User: The target is a Cyanovirin-N domain-containing protein from Apiospora.

Target sequence: MQAFRIFVAIFLGITSVAADSSSGNFTSNCPIWFLNDAGTQLTAKCNDDNWMPTCSQLDLNQCFEDDNGSLRWAASGNAFNGGNGCSSCKMTGYASIQCSCLSDDGKTSGNSVKDLNENIHNHNGYLGCFNATAANCTRSD

Starting nanobody, numbered sequentially along the chain: DVQLQASGGGSVQAGGSLRLSCVASQNIRRFFYLGWYRQVPGSQRERVALIQNGRTKYAGSVEGRFTISRDNAKNSIYLQMNNLKPEDSAVYYCRADDWYEYWGQGTQVTVSS

Co-folded model of the target and the binder:
Amino acid sequence: MQAFRIFVAIFLGITSVAADSSSGNFTSNCPIWFLNDAGTQLTAKCNDDNWMPTCSQLDLNQCFEDDNGSLRWAASGNAFNGGNGCSSCKMTGYASIQCSCLSDDGKTSGNSVKDLNENIHNHNGYLGCFNATAANCTRSD
Amino acid sequence: DVQLQASGGGSVQAGGSLRLSCVASQNIRRFFYLGWYRQVPGSQRERVALIQNGRTKYAGSVEGRFTISRDNAKNSIYLQMNNLKPEDSAVYYCRADDWYEYWGQGTQVTVSS
């Protein structure tokens, strides 16, 4: 069900920039992915340059900050550290993350949604964002 | 635990055909990746053919001669190899992935001139 929503968006005439760019569009060569239970780590099996699926785990603190109650792409933004900022994250839609993020004054918490394809890429089997590269998966999952 | 059992290798003259089979101990619909690789002693395992998300891909050296397929009812993956050449001689391995990777034990293909 979720895959059909993204395919419809692609068919609405949005031409992919993934052919010209190394940023984003990880789902084009990563057949499966999920968030950990805490919602702070993205795990995916992504094809390397030799067509071999490689498992990698990306700490999303390397990719996001809490911008006064909203997720924002930021290198080493630490949106989820220490319980400050954003929490209760889950996958929604095809490859989007939805989190509850605190405002700067700590008084309000709203849902913030980001499409992970905007800036999460696959380079030779490994997830990444900005200059961060995911680690190899552990077998504990 | 998943086991993959490869078979169907053997000796054949150039121009001949072989059909490799790989039987999984689990329902193969669980895997998002199914593939065949081959290896000559002293070299890295090289890609031959794969099925991923309903699409097939082939190495250039085998395209048009080899066909990968699956039979979900028999939990089996196949590699039909036609017009075999001496350079196709190798140990052929099947592979399947869910979150883990699983390899068959290999089956030897030998093509003589």
């Amino acid at each position: 069900m979720q895959a059909f929503r993204i395919f419809v968006a692609i068919f609405l005439g949005i031409t992919s920039v993934a052919a010209d760019s190394s940023s984003g569009n990880f789902t084009s060569n990563c057949p499966i992915w999920f968030l950990n239970d805490a919602g702070t780590q993205l795990t995916a099996k992504c094809n390397d340059d030799n067509w071999m699926p490689t498992c990698s785990q990306l700490d999303l603190n390397q990719c996001f900050e809490d911008d006064n109650g909203s997720l924002r792409w930021a290198a080493s933004g630490n949106a989820f550290n220490g319980g400050n900022g954003c929490s209760s994250c889950k996958m929604t839609g095809y490859a989007s993350i939805q989190c509850s993020c605190l405002s700067d004054d700590g008084k309000t918490s709203g849902n913030s949604v980001k499409d992970l394809n905007e800036n999460i890429h696959n380079h030779n089997g490994y997830l990444g964002c900005f200059n961060a590269t995911a680690a190899n998966c552990t077998r504990s999952d | 635990d998943v086991q993959l059992q490869a078979s169907g290798g053997g000796s054949v003259q150039a121009g001949g055909s072989l059909r490799l089979s790989c039987v999984a101990s689990q329902n193969i619909r669980r895997f998002f990746y199914l593939g065949w690789y081959r290896q000559v002693p002293g070299s890295q395992r090289e890609r031959v053919a794969l099925i991923q998300n309903g699409r097939t891909k082939y190495a250039g050296s085998v395209e048009g001669r080899f066909t990968i397929s699956r039979d979900n009812a028999k939990n089996s993956i196949y590699l039909q190899m036609n017009n075999l050449k001496p350079e196709d001689s190798a140990v052929y391995y099947c592979r399947a992935d869910d979150w883990y990777e699983y390899w068959g034990q290999g089956t030897q293909v030998t093509v003589s001139s």

Expert: All structures and outcomes here are model predictions, and none comes from an experiment.

User: What happens when the nanobody's Phe32 goes to Pro and Tyr33 to Phe?

Expert: This CDR1 pair is predicted to strengthen binding, and the mutant becomes the parent. Pro32 keeps the packing on target Pro31 and Ile32 but lets go of Lys45. Phe33 gives up a hydrogen bond to the target's Trp51 backbone and adds Pro31, Lys45 and Asn47 to its existing contact with Pro53. Nanobody Asp98 also gains a backbone hydrogen bond to target Lys45. Broader ring packing may outweigh the lost bond, though neither mutation can be credited alone.

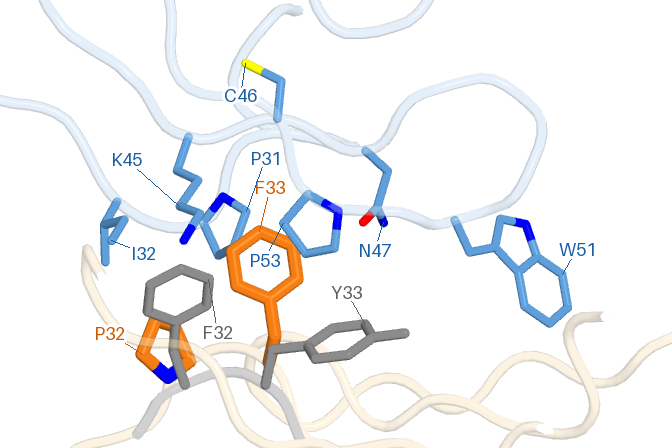
Phe32 to Pro and Tyr33 to Phe near target Pro31, Ile32, Lys45 and Pro53, with old side chains gray, new ones orange and target residues blue. The close-ups each come from a single predicted structure, whose polar contacts are dashed; the text goes by what most predictions agree on, which may be fewer bonds.

User: And Phe33 to Met with Ala59 to Pro?

Expert: The mutant is predicted to bind worse. In CDR2, Pro59 settles against target Trp51, which alanine only grazes. Met33, however, retains just Pro31 of the ring's target partners, and Asp98 loses its bond to target Lys45. A flexible chain may fill this site less well than a flat ring.

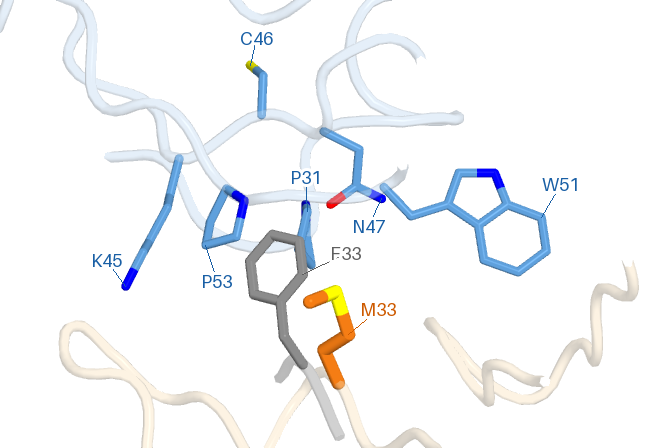
Phe33 to Met beside target Pro31, Lys45, Asn47 and Pro53.

User: What about Trp99 to Phe in CDR3?

Expert: It is predicted to weaken binding. Trp99 lies across the target's strands, touching Ile32, Trp33, Phe34, Thr43, Ala44, Lys45 and Cys55, while its backbone hydrogen-bonds to Lys45. The mutant has no reliable pose. The smaller ring may cover too little surface in this parent, but that remains an inference.

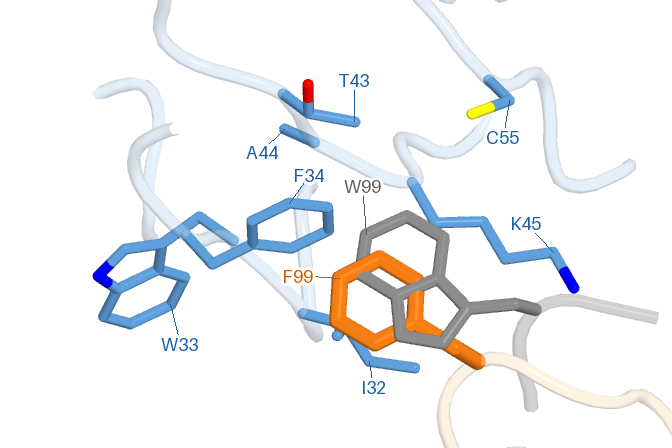
Trp99 to Phe among target Ile32, Trp33, Phe34, Lys45 and Cys55.

User: How does Asp98 to Ile fare?

Expert: Predicted binding is far worse, with no dependable placement on the target. Asp98 bonds to target Lys45 through its backbone, so the contact alone doesn't explain this. A branched, hydrophobic side chain might alter the shape of CDR3.

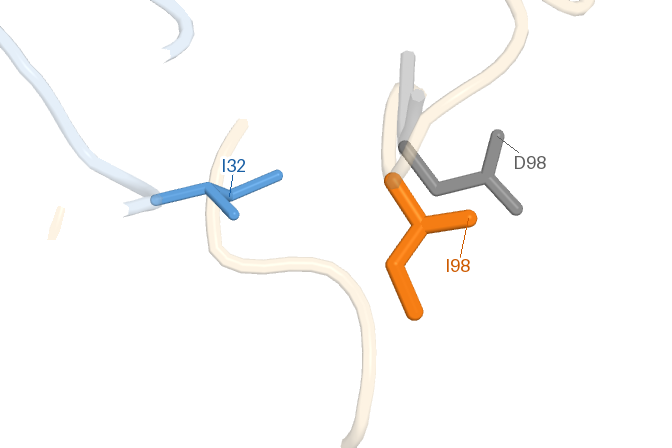
Asp98 to Ile near target Ile32.

User: What does Gln52 to Thr do?

Expert: This CDR2 mutation is predicted to strengthen binding and is carried forward. Threonine drops glutamine's contacts with target Ser28 and Asn29 but keeps the packing on Pro31 and the hydrogen bond to Asn47. Nanobody Phe33 now also reaches target Cys46. A shorter polar side chain may supply the useful bond while allowing a closer fit.

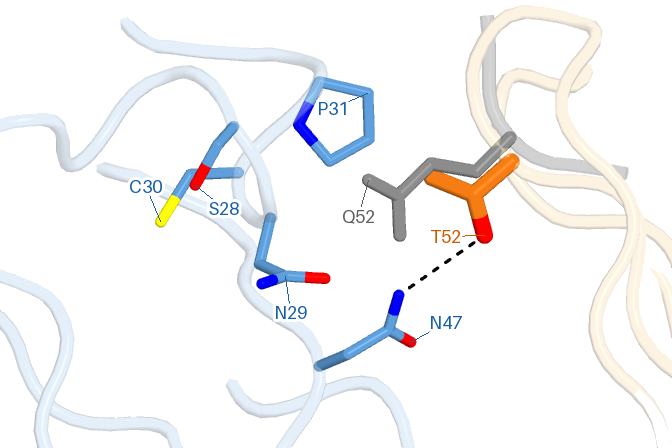
Gln52 to Thr beside target Ser28, Asn29, Pro31 and Asn47.

User: Now Phe33 to Ser?

Expert: The mutant is predicted to bind worse. Serine touches only target Pro31, abandoning Lys45, Cys46, Asn47 and Pro53, and the nanobody shifts. Its Asn53 finds hydrogen bonds to the backbone of target Thr27 and Cys30, but its Asp97 loses a salt bridge to target Lys45. The ring seems to help hold the pose.

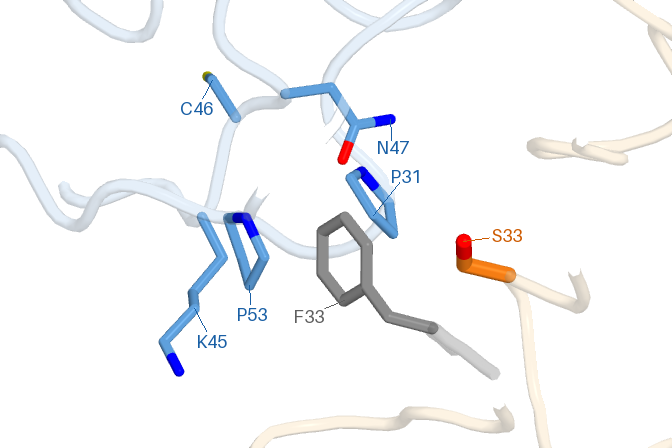
Phe33 to Ser facing target Pro31, Lys45, Cys46, Asn47 and Pro53.

User: What about Asp98 to Asn together with Trp99 to Glu?

Expert: The pair is predicted to weaken binding greatly, and no trustworthy pose emerges. In the parent, both residues make backbone bonds to target Lys45. Glutamate puts a charge where an aromatic ring covers a largely nonpolar patch, a plausible cause, although Asn98 may contribute.

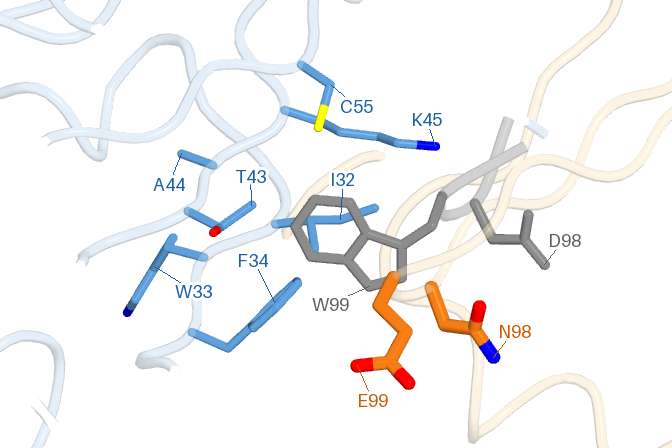
Asp98 to Asn and Trp99 to Glu near target Ile32, Phe34, Lys45 and Cys55.

User: And Phe33 to Gly with Asp97 to Glu?

Expert: This mutant is predicted to bind far worse and cannot be placed with confidence. Glycine removes the ring that spans target Pro31, Lys45 and Pro53. Glutamate keeps the charge of Asp97, but its extra length may not suit the salt bridge to target Lys45. Either could be responsible.

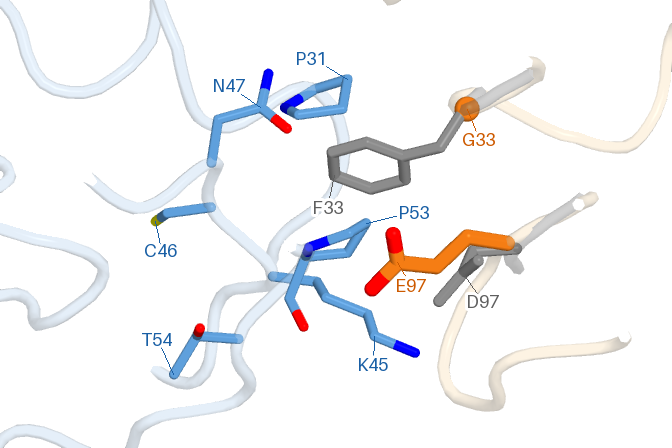
Phe33 to Gly and Asp97 to Glu, laid onto the parent's pose near target Pro31, Lys45 and Pro53.

User: What happens with Tyr58 to Phe?

Expert: Predicted binding is about unchanged, so the parent stays. This CDR2 tyrosine only brushes target Trp51, and phenylalanine makes no consistent contact. The hydroxyl appears to contribute little.

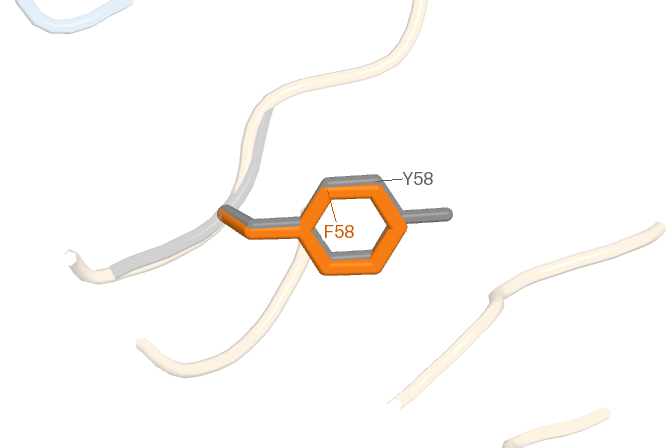
Tyr58 to Phe, with the parent laid onto the new pose and no target residue close enough to draw.

User: How about Pro32 to Met?

Expert: It is predicted to weaken binding sharply. Proline rests on target Pro31 and Ile32, whereas the methionine mutant has no reliable pose. Since methionine is also nonpolar, proline's compact shape or its restraint on the CDR1 backbone may be what matters.

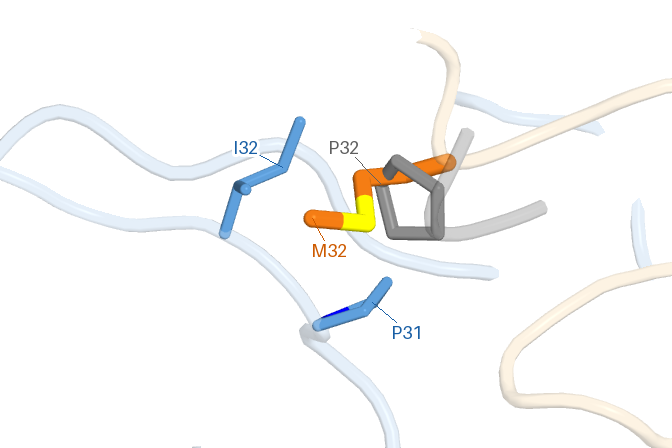
Pro32 to Met beside target Pro31 and Ile32.

User: And Pro32 to Arg?

Expert: Again the mutant is predicted to bind far worse, with its placement uncertain. Arginine frees the backbone and brings a long, charged chain to the nonpolar target pair Pro31 and Ile32, both likely drawbacks.

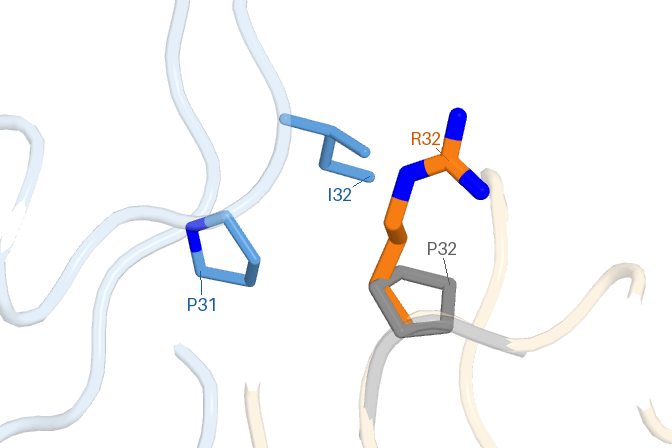
Pro32 to Arg, laid onto the parent's pose by target Pro31 and Ile32.

User: What does Tyr58 to Thr do?

Expert: The mutant is predicted to bind better and becomes the parent. Threonine, like tyrosine, only skims target Trp51, and framework Arg47 loses a hydrogen bond to the target's Asp49 backbone. These contacts don't explain the gain. Threonine favors strand conformations, so an indirect effect is possible.

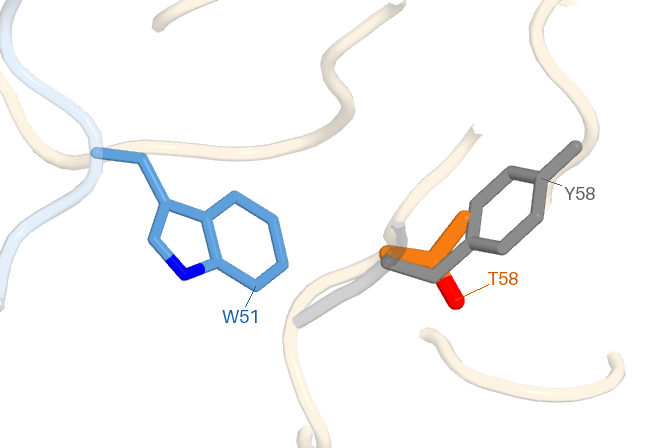
Tyr58 to Thr near target Trp51.

User: What about Leu50 to Met with Arg55 to Gly?

Expert: Together these CDR2 mutations are predicted to weaken binding. Met50 keeps leucine's contact with target Trp51 and adds Pro53, but Gly55 cannot make arginine's hydrogen bond to the target's Ser28 backbone. Nanobody Thr52 also loses target Pro31 and its bond to Asn47. New backbone bonds to target Thr27 and Asp49 apparently don't compensate.

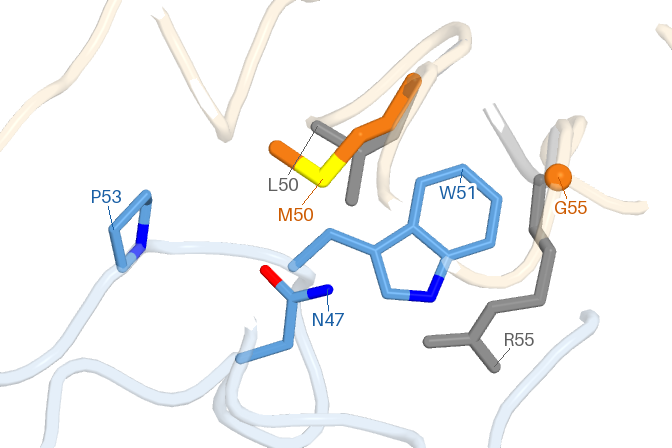
Leu50 to Met and Arg55 to Gly near target Asn47, Trp51 and Pro53, with the parent laid onto the new pose.

User: And Leu50 to Tyr with Arg55 to Ser?

Expert: This mutant is also predicted to bind worse. Tyr50 still lies against target Trp51, but Ser55 loses the bond to target Ser28. Nanobody Phe33 and Thr52 part from target Cys46 and Pro31, respectively. Both pairs remove Arg55, suggesting its reach matters, though both also replace Leu50.

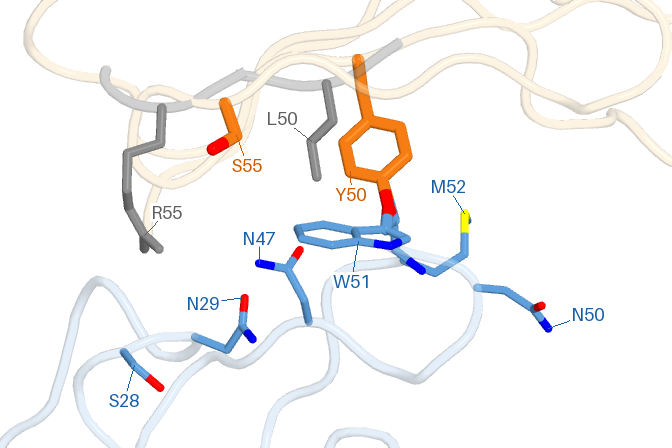
Leu50 to Tyr and Arg55 to Ser near target Ser28, Asn29 and Trp51.

User: What follows from Phe33 to Ile with Trp99 to Gly?

Expert: Predicted binding weakens greatly, and no convincing pose remains. The parent's two rings pack on overlapping target patches that share Lys45. Branched isoleucine probably cannot mimic a flat ring, and glycine offers no side chain, but their effects can't be separated.

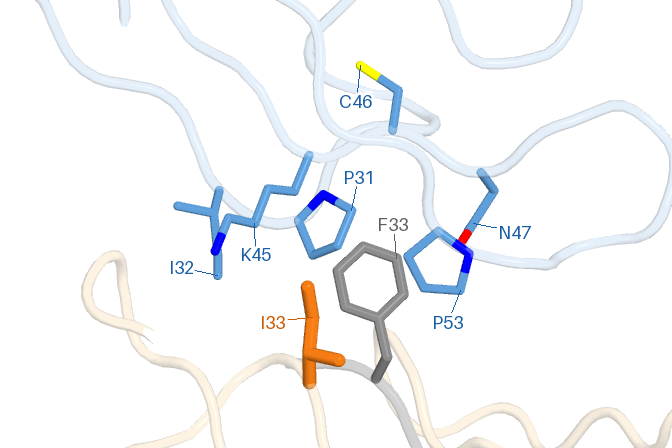
Phe33 to Ile among target Pro31, Lys45, Cys46, Asn47 and Pro53.

User: How does Pro32 to Gln with Arg55 to Thr fare?

Expert: It is predicted to bind far worse, without a reliable pose. Glutamine puts a flexible, polar chain by target Pro31 and Ile32, and threonine is probably too short to reach target Ser28. The other Pro32 replacements suggest that losing proline could suffice.

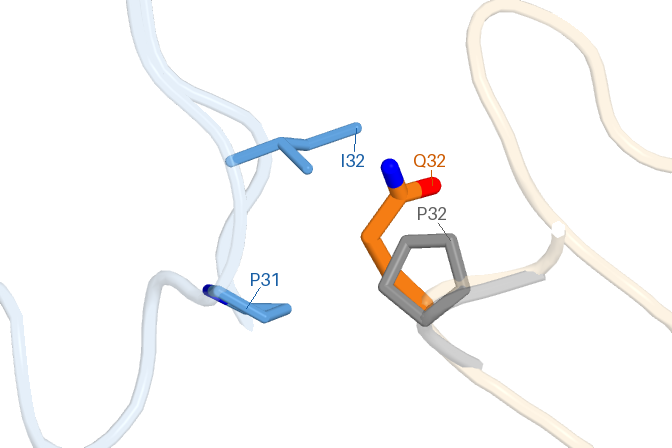
Pro32 to Gln, laid onto the parent's pose beside target Pro31 and Ile32.

User: What about Thr58 to Tyr with Tyr100 to Trp?

Expert: The pair is predicted to weaken binding. Tyr58 grazes target Trp51 as threonine does, and nanobody Arg47 regains its bond to target Asp49. In CDR3, Trp100 keeps a faint contact with target Lys45 and adds one with Ser140. The contacts offer little explanation, but undoing the favorable Thr58 mutation could account for the decline.

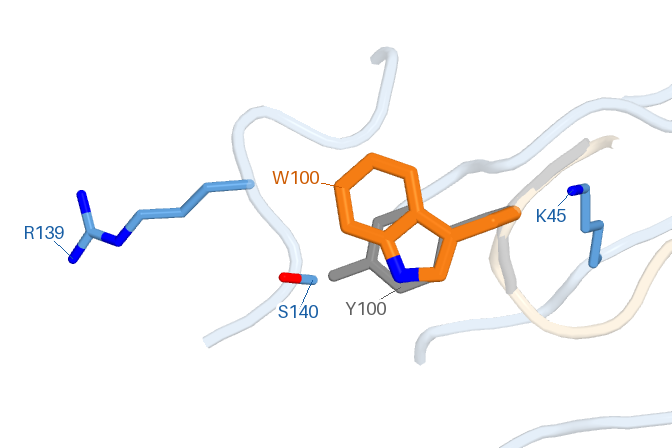
Tyr100 to Trp near target Lys45, Arg139 and Ser140.

User: And Asn53 to Asp with Trp99 to Phe?

Expert: This mutant is predicted to bind better and becomes the parent. Asp53 in CDR2 packs on target Pro31 as asparagine does. Phe99 keeps the backbone bond to target Lys45 and all of tryptophan's packing partners except Thr43. Target Asn47 now packs against nanobody Thr52 instead of Phe33. Phe99 alone is unfavorable in an earlier parent, so its effect seems to depend on context, perhaps on Asp53, Thr52 or Thr58. The contacts don't settle which.

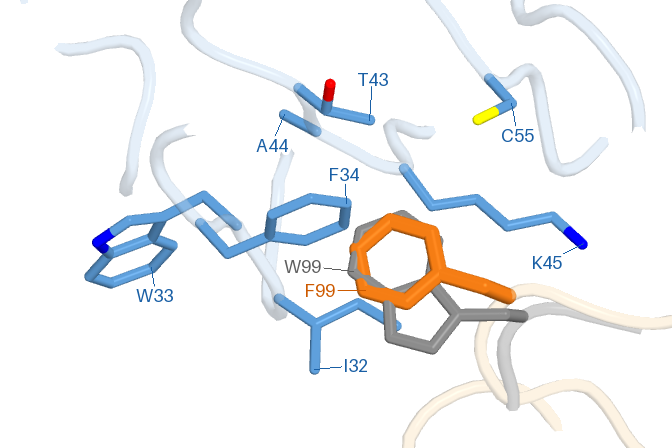
Trp99 to Phe against target Ile32, Trp33, Phe34, Lys45 and Cys55.

User: Which design is best overall?

Expert: That last mutant, which is predicted to bind far better than the starting nanobody and has a confidently modelled interface. It carries Phe32 to Pro, Tyr33 to Phe, Gln52 to Thr, Asn53 to Asp, Tyr58 to Thr and Trp99 to Phe.

Final sequence: DVQLQASGGGSVQAGGSLRLSCVASQNIRRFPFLGWYRQVPGSQRERVALITDGRTKTAGSVEGRFTISRDNAKNSIYLQMNNLKPEDSAVYYCRADDFYEYWGQGTQVTVSS

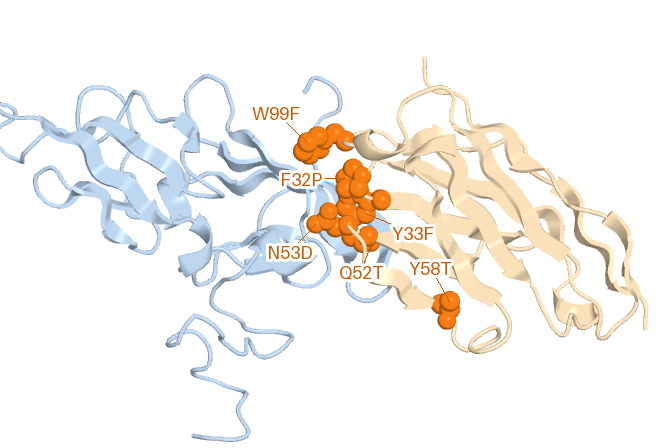
The whole final complex, with the target pale blue, the nanobody pale orange and side chains that differ from the start as orange spheres.

User: What does this target want from a binder?

Expert: The predictions favor two aromatic rings around target Lys45. Nanobody Phe33 covers the target's Pro31, Cys46 and Pro53, while position 99 covers its Ile32, Trp33, Phe34 and Cys55, with Trp or Phe preferred depending on context. Compact, rigid Pro32 suits target Pro31 and Ile32. Nanobody Asp97 supplies a salt bridge to target Lys45, and the backbones of Asp98 and Phe99 hydrogen-bond to that same residue.

In CDR2, the predictions favor short, polar Thr52 at target Asn47 and threonine over an aromatic ring at 58. The best design also keeps Leu50 against target Trp51 and long Arg55 reaching target Ser28 and Asn29, and has Asp53 by target Pro31, though none of these is tested alone.

They disfavor long, flexible side chains at 32, nonaromatic ones at 33 and isoleucine at 98. Glutamate or glycine at 99 and shorter residues at 55 also look best avoided, although that evidence comes only from paired mutations.